The target is a PAN domain-containing protein from Xanthomonadales, possibly just one domain of it: MSIRYIAFAVLLAASVRAAFAQSPIPLEAGVDRPGSDMAEIALVDAAPQDCAALCAEHPECKAFTFVAAGIQGDSAVCWLKNAVPTPVVSDCCTSGVRDAGWVWGVDRPGSDYRDFDLDQEDPALCQQACLEDAACQAFTYVRPGLQGDAPRCWLKEAVPAPMTSDCCASGILDRRQ

The starting design is a 71-residue minibinder: MKNKYFDELLKLGKISLEDMEEFFKEEYGYPFKEFRDNYHVEPATDRFFAVWERIIYRQYVKYKERKEKKQ

Modelled complex:
Amino acid sequence: MSIRYIAFAVLLAASVRAAFAQSPIPLEAGVDRPGSDMAEIALVDAAPQDCAALCAEHPECKAFTFVAAGIQGDSAVCWLKNAVPTPVVSDCCTSGVRDAGWVWGVDRPGSDYRDFDLDQEDPALCQQACLEDAACQAFTYVRPGLQGDAPRCWLKEAVPAPMTSDCCASGILDRRQ
Amino acid sequence: MKNKYFDELLKLGKISLEDMEEFFKEEYGYPFKEFRDNYHVEPATDRFFAVWERIIYRQYVKYKERKEKKQ
């Protein structure tokens, strides 16, 4: 009864719930994010998705690192974080950033006005450069080895249409912060 | 706020206090009672604890299956 009633309210509630729904926190396999720890949760026979789900539902969690079992003890360890630490390449770990502001696997070709190499493999550096430049509305981070040895940041003066591509992580700047 | 998911599982007989104490001792190394006592947190974390309880229950089911295979 109430469930079937929601069929039409689900279309309206789906648009409202889509506005409030948390996207799954994307997994950064092979990445550690040391620091800013607010909780240490031992998880038996767990996967990185479990740590991501815990972070997504904790009001103070901004990032996580899942450490595989056998590294910090017999159990896997889910580290929840109240800030976003700098990433470090490491086999131990899978990390994630809540509401990162970019999406992997997406390019946004066009509207480029500035591009440059980054010192680290971190889309957040490209996002920060966009935030610091008032003309920037969107950005695309390109993986190293595609446009030279270094990762590359492309700043955009408008928001181009997305295109699926393994090259890249793209974001649209939200300045309400 | 209460540990509602585990309270429901206890009521339904899907877990028992004895079984959960054994599971926690063997797999986590601390008492199930200690986990339950820490559940008394701010309402803002209710969904977080609900997710954690469901993860634990999933692992408990796998633990029971492993124990049955060894027999």

The site on the target has a hydrophobic center, where strand residues Ile41, Leu43 and Leu80 meet Ala53 and Leu54 of a helix. Val44, Asp45 and Asp50 line one side, and Glu57, His58 and Pro59 the other. The binder covers this surface mainly with helix 4, helped by the preceding loop and helix 2.

All structures and binding effects here are computed estimates, untested by experiment. Each step makes substitutions in the baseline, the best design so far.

## Step 1: Y28M/T45S/I55L

Y28M/T45S/I55L is predicted to leave the binder holding the target far less tightly. In the baseline, Tyr28 lies against target Leu43 and Val44 and hydrogen-bonds to the Val44 backbone. Binder Thr45 rests on target Pro59, and Ile55 on target Asp50 and Leu54. The variant cannot be placed reliably. Methionine lacks the tyrosine hydroxyl, but any of the three changes could be responsible, and none is kept.

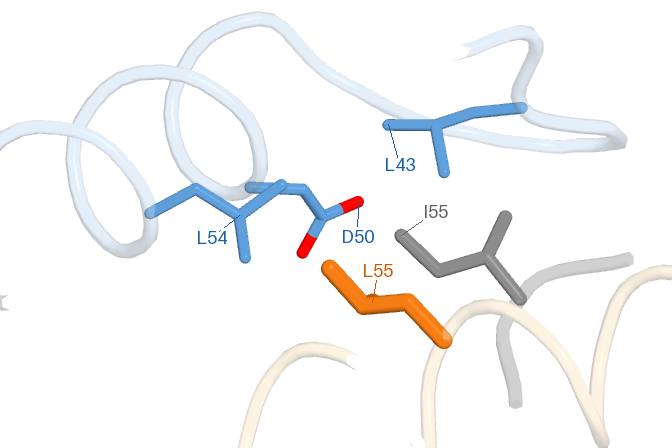
I55L beside target Leu43, Asp50 and Leu54, with the old side chain gray, the new one orange and target residues blue. Throughout, dashed lines are the polar contacts of just the one model drawn; the text follows the consensus of the predictions, so the two can differ.

## Step 2: E27D/R47K/F48R

If I had to sum up the prediction for E27D/R47K/F48R, it would be much worse. Binder Phe48 normally sits among target Ile41, Leu54, Glu57, His58 and Leu80, while Arg47 forms a salt bridge with target Glu57 and Glu27 leans on target Val44. No convincing complex emerges, so the baseline stands. I suspect the charge introduced into a largely hydrophobic pocket, though the two conservative changes may contribute.

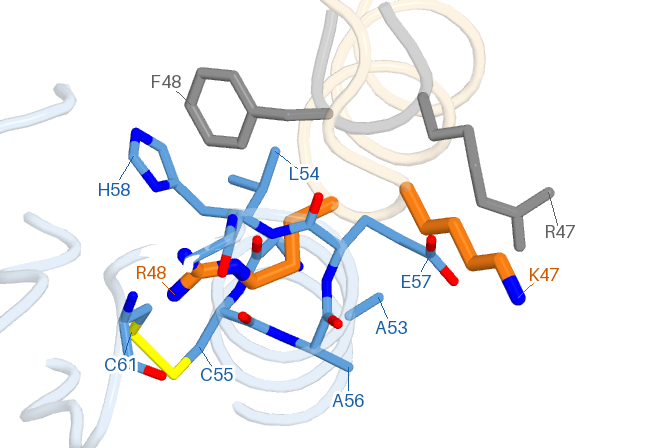
F48R and R47K, laid onto the earlier pose, near target Leu54, Glu57 and His58.

## Step 3: Y28M/Q59G

On a quick pass, Y28M/Q59G seems to hurt predicted binding badly. Binder Tyr28 and Gln59 both hydrogen-bond to the backbone of target Val44, and Gln59 also to that of target Asp45. The variant has no dependable pose and is dropped. Losing that hold on the target loop is a plausible cause, and glycine may also destabilize helix 4.

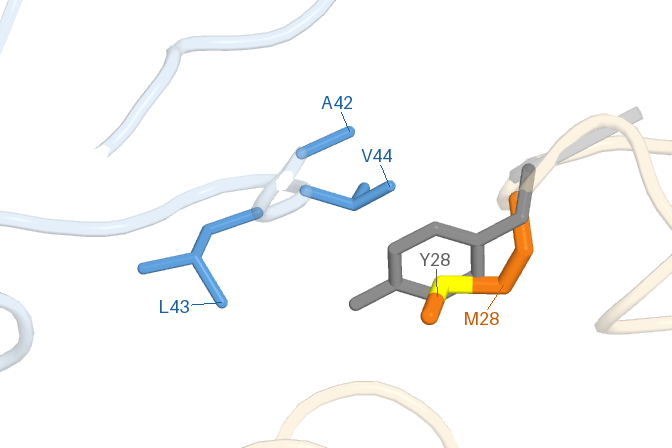
Y28M, laid onto the earlier pose, beside target Ala42, Leu43 and Val44.

## Step 4: E53Q

E53Q probably loosens binding, going by the model, and is not kept. Binder position 53 is on helix 4 and makes no consistent contact with the target as either glutamate or glutamine. A negative charge disappears, but the contacts do not explain the result.

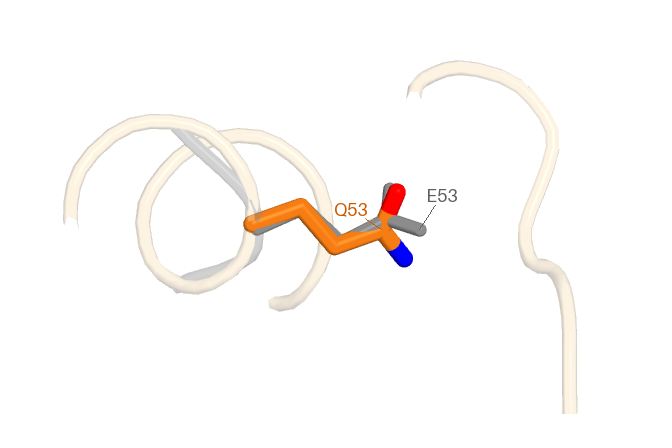
E53Q, with no target residue near enough to draw.

## Step 5: T45Y

In a word, the prediction for T45Y is better. Threonine in this binder loop touches target Pro59, whereas tyrosine lies against both His58 and Pro59. The broader ring surface presumably outweighs a loss elsewhere, as binder Gln59 gives up its packing and backbone hydrogen bond with target Asp45. This becomes the baseline.

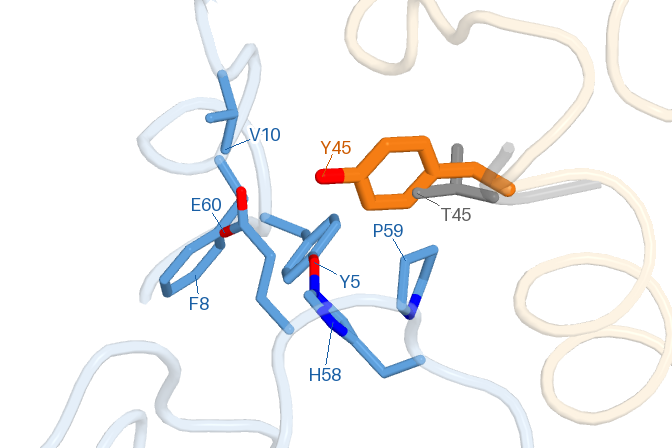
T45Y, with the old binder laid onto the new pose, near target His58, Pro59 and Glu60.

## Step 6: P43G/Y45T/W52L

At first look, P43G/Y45T/W52L seems to help modeled binding. The binder shifts, and its Gly43 grazes target His58, Pro59 and Glu60. The restored Thr45 rests on target Pro59 and now hydrogen-bonds to the target's Glu57 backbone. The backbone of binder Glu42 gains a hydrogen bond to target His58, and Tyr28 bonds to the target's Val44 backbone as it does in the starting design. On helix 4, Leu52 keeps tryptophan's contact with target Leu54 but loses Ile41.

Exchanging rigid proline for glycine may let the loop settle more favorably, although no substitution is isolated here. All three carry forward.

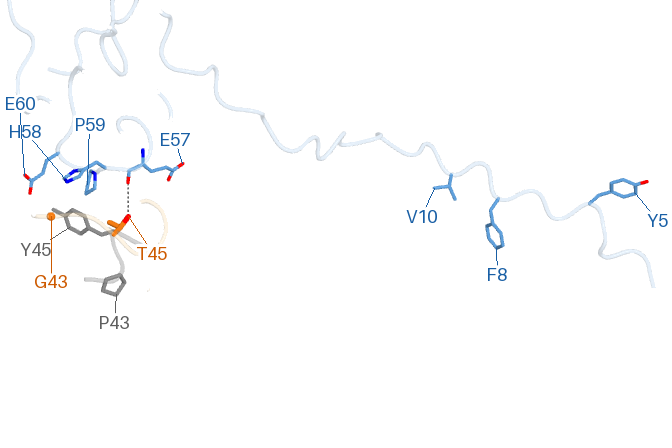
Y45T and P43G near target Glu57, His58, Pro59 and Glu60.

## Step 7: R47Y/V51Q/R58F

R47Y/V51Q/R58F is expected to leave binding far weaker. Helix 4 loses the salt bridges from Arg47 to target Glu57 and from Arg58 to target Asp50. Binder Gln51 still meets target Ala53, Leu54 and Glu57, but brings a polar amide to a spot that valine fills with hydrocarbon. The pose moves, and binder Thr45 loses its hydrogen bond. The cost could come from lost charge pairing, added polarity or both, and the baseline stays.

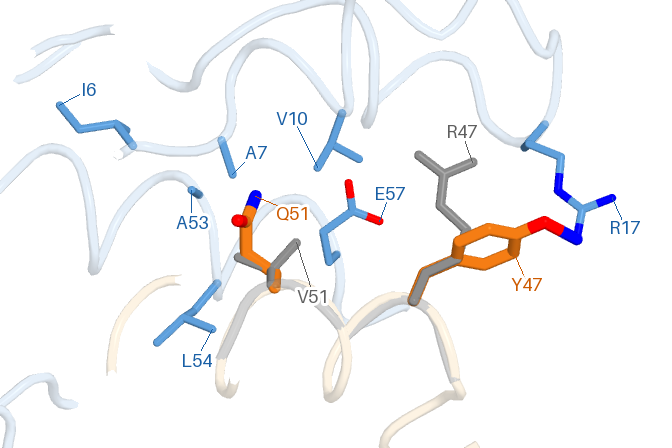
V51Q and R47Y, with the old binder laid onto the new pose, near target Ala53, Leu54 and Glu57.

## Step 8: V51I

My one word for the predicted effect of V51I is neutral. Binder Val51 touches target Ala53, Leu54 and Glu57, while isoleucine touches only Leu54. A branched hydrophobic group against that leucine may be enough, with the extra carbon adding nothing. Valine stays.

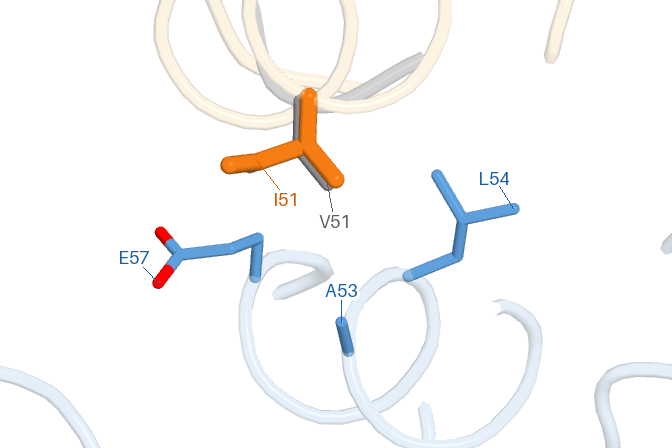
V51I beside target Ala53, Leu54 and Glu57.

## Step 9: L52F/R66H

A quick reading of L52F/R66H is that predicted binding hardly changes. Binder Phe52 reaches target Ile41 and Leu43 in addition to Leu54, but His66 loses the salt bridge that the baseline's Arg66, further along helix 4, makes with target Asp45. The effects may cancel, or both may be small. Neither substitution is adopted.

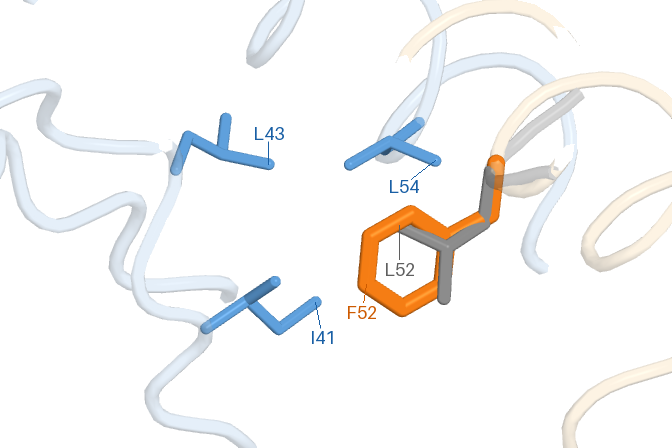
L52F beside target Ile41, Leu43 and Leu54.

## Step 10: Y28R/K62F

Y28R/K62F probably leaves a looser complex, according to the prediction. Binder Arg28 hydrogen-bonds to the backbone of target Ala42, giving up tyrosine's packing and hydrogen bond at target Val44. Binder Phe62 makes no lasting contact, where lysine pairs with target Asp45. Either loss could weaken the hold on this target loop, and the variant is set aside.

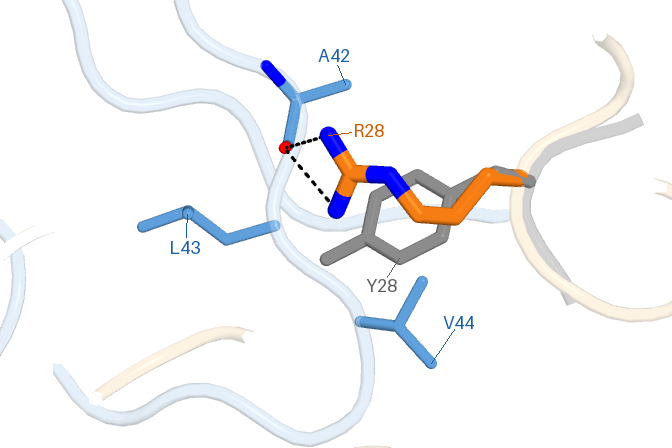
Y28R beside target Ala42, Leu43 and Val44.

## Step 11: E27W/Y39K/V51N

Summed up briefly, E27W/Y39K/V51N is predicted to be far worse. Binder Trp27 still leans on target Val44, while Lys39 loses tyrosine's glancing contact with target Glu40 and Ile41. Binder Asn51 keeps target Glu57 but leaves Ala53 and Leu54, and the hydrogen bond from binder Thr45 goes too. As in step 7, polarity at position 51 is a suspect, though again it comes with other changes. The baseline holds.

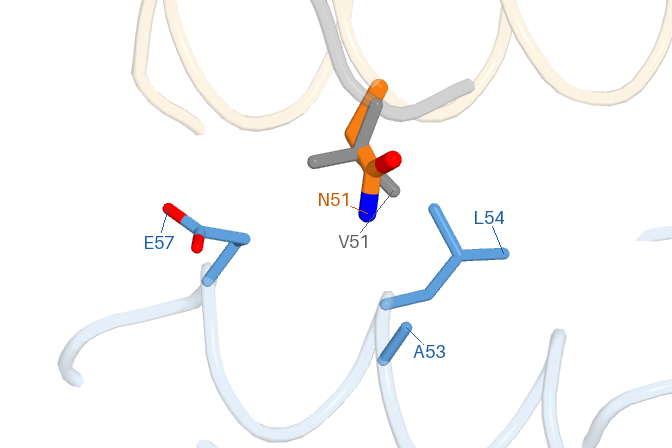
V51N beside target Ala53, Leu54 and Glu57.

## Step 12: F23Y/Q59S

Quick pass on F23Y/Q59S: it seems to help computed binding. On helix 2, Tyr23 just brushes target Val44, where phenylalanine has no steady contact. Binder Ser59 keeps the hydrogen bond to the Val44 backbone without glutamine's packing. A shorter side chain may make that bond with less loss of freedom, but the new tyrosine hydroxyl could matter too. Both enter the baseline.

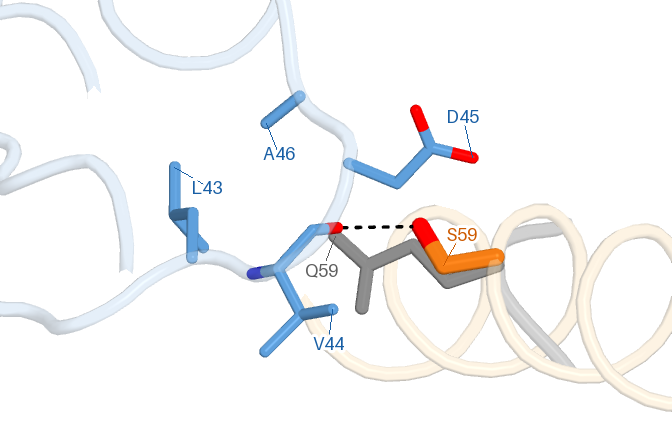
Q59S beside target Leu43, Val44, Asp45 and Ala46.

## Step 13: V41I/F48Q

V41I/F48Q is predicted to leave the binder much more weakly attached. Binder Ile41 now rests on the target's own Ile41, replacing valine's faint contacts with target Ala39 and His58. Binder Gln48 hydrogen-bonds to the backbone of target Leu54 but no longer reaches target Ile41 or Leu80. The binder also loses the Thr45 hydrogen bond and the Leu52 packing. Together with step 2, this suggests that polar groups poorly replace the ring in this pocket. Neither change is kept.

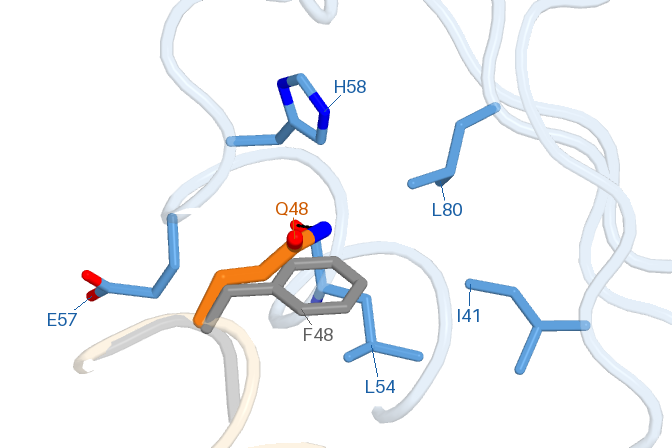
F48Q among target Ile41, Leu54, Glu57, His58 and Leu80.

## Step 14: R58Q

If R58Q gets one word, it is neutral, as modeled. The salt bridge from binder Arg58 to target Asp50 disappears, and glutamine supplies no regular contact in its place. That bridge therefore looks dispensable, and its loss alone is unlikely to explain step 7. With no gain, arginine stays.

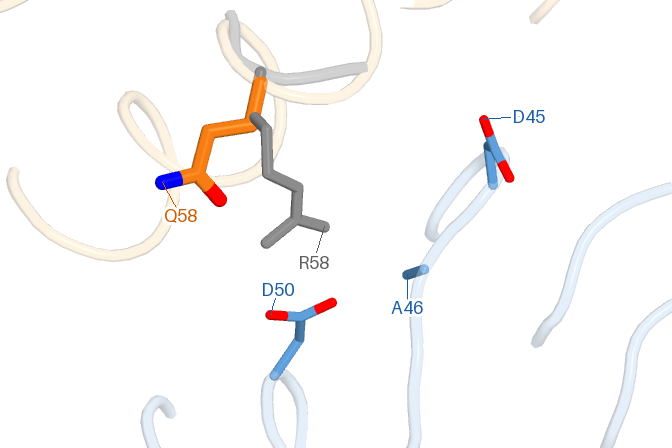
R58Q near target Asp45, Ala46 and Asp50.

## Step 15: E42M/A44S/R66M

At a glance, E42M/A44S/R66M seems to damage predicted binding severely. In the baseline, the Glu42 backbone hydrogen-bonds to target His58, Ala44 skims the same histidine, and Arg66 pairs with target Asp45. The variant yields no trustworthy pose and is dropped. Since step 9 tolerates losing Arg66, albeit alongside another change, I lean toward a disturbed binder loop as the cause.

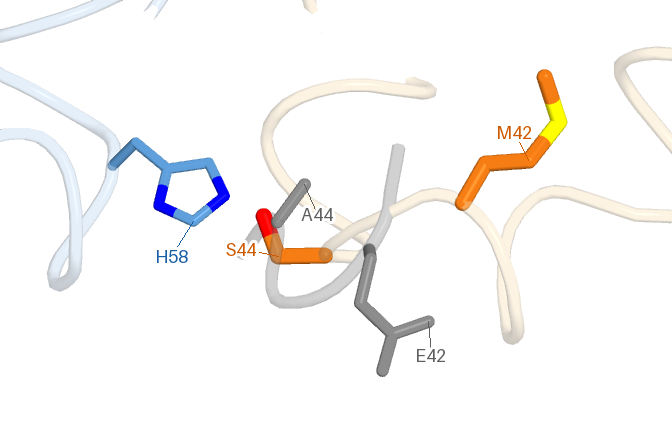
E42M and A44S, laid onto the earlier pose, near target His58.

## The resulting design

The best design comes from step 12, carries F23Y/P43G/W52L/Q59S, and is predicted to bind far better than the start: MKNKYFDELLKLGKISLEDMEEYFKEEYGYPFKEFRDNYHVEGATDRFFAVLERIIYRSYVKYKERKEKKQ

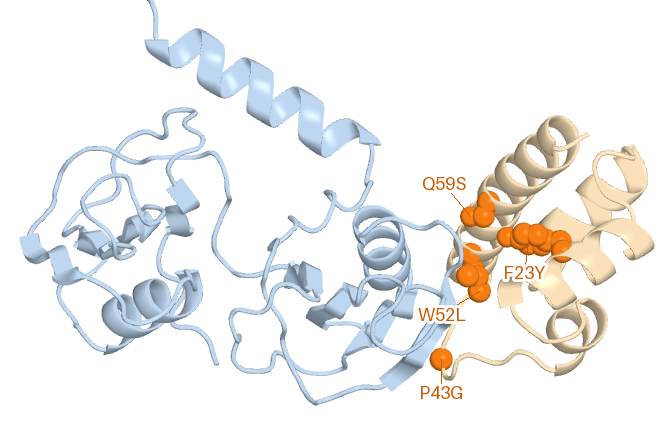
The final complex, with the target pale blue, the binder pale orange and side chains that differ from the start as orange spheres.

## What this target wants

The predictions favor a hydrophobic face on binder helix 4. Phe48 fills the pocket by target Ile41 and Leu80, while Val51, Leu52 and Ile55 gather around target Leu54. Binder position 51 also accepts isoleucine, and position 52 appears to take either leucine or an aromatic ring.

Around that center, they favor hydrogen bonds involving backbone. On one side, binder Tyr28 and a small polar Ser59 hold target Val44. On the other, a binder loop containing Gly43 presents Thr45 to target Glu57 and the Glu42 backbone to target His58. Basic binder residues complement the acidic rim, with Arg47 at target Glu57 and Arg66 at target Asp45, though not every salt bridge is needed, as R58Q shows.

The changes to avoid, all inferred from combined substitutions, are polar or charged side chains at binder positions 48 and 51, replacing Tyr28, removing Arg47 and Arg58 together, and altering Glu42 and Ala44 in the loop.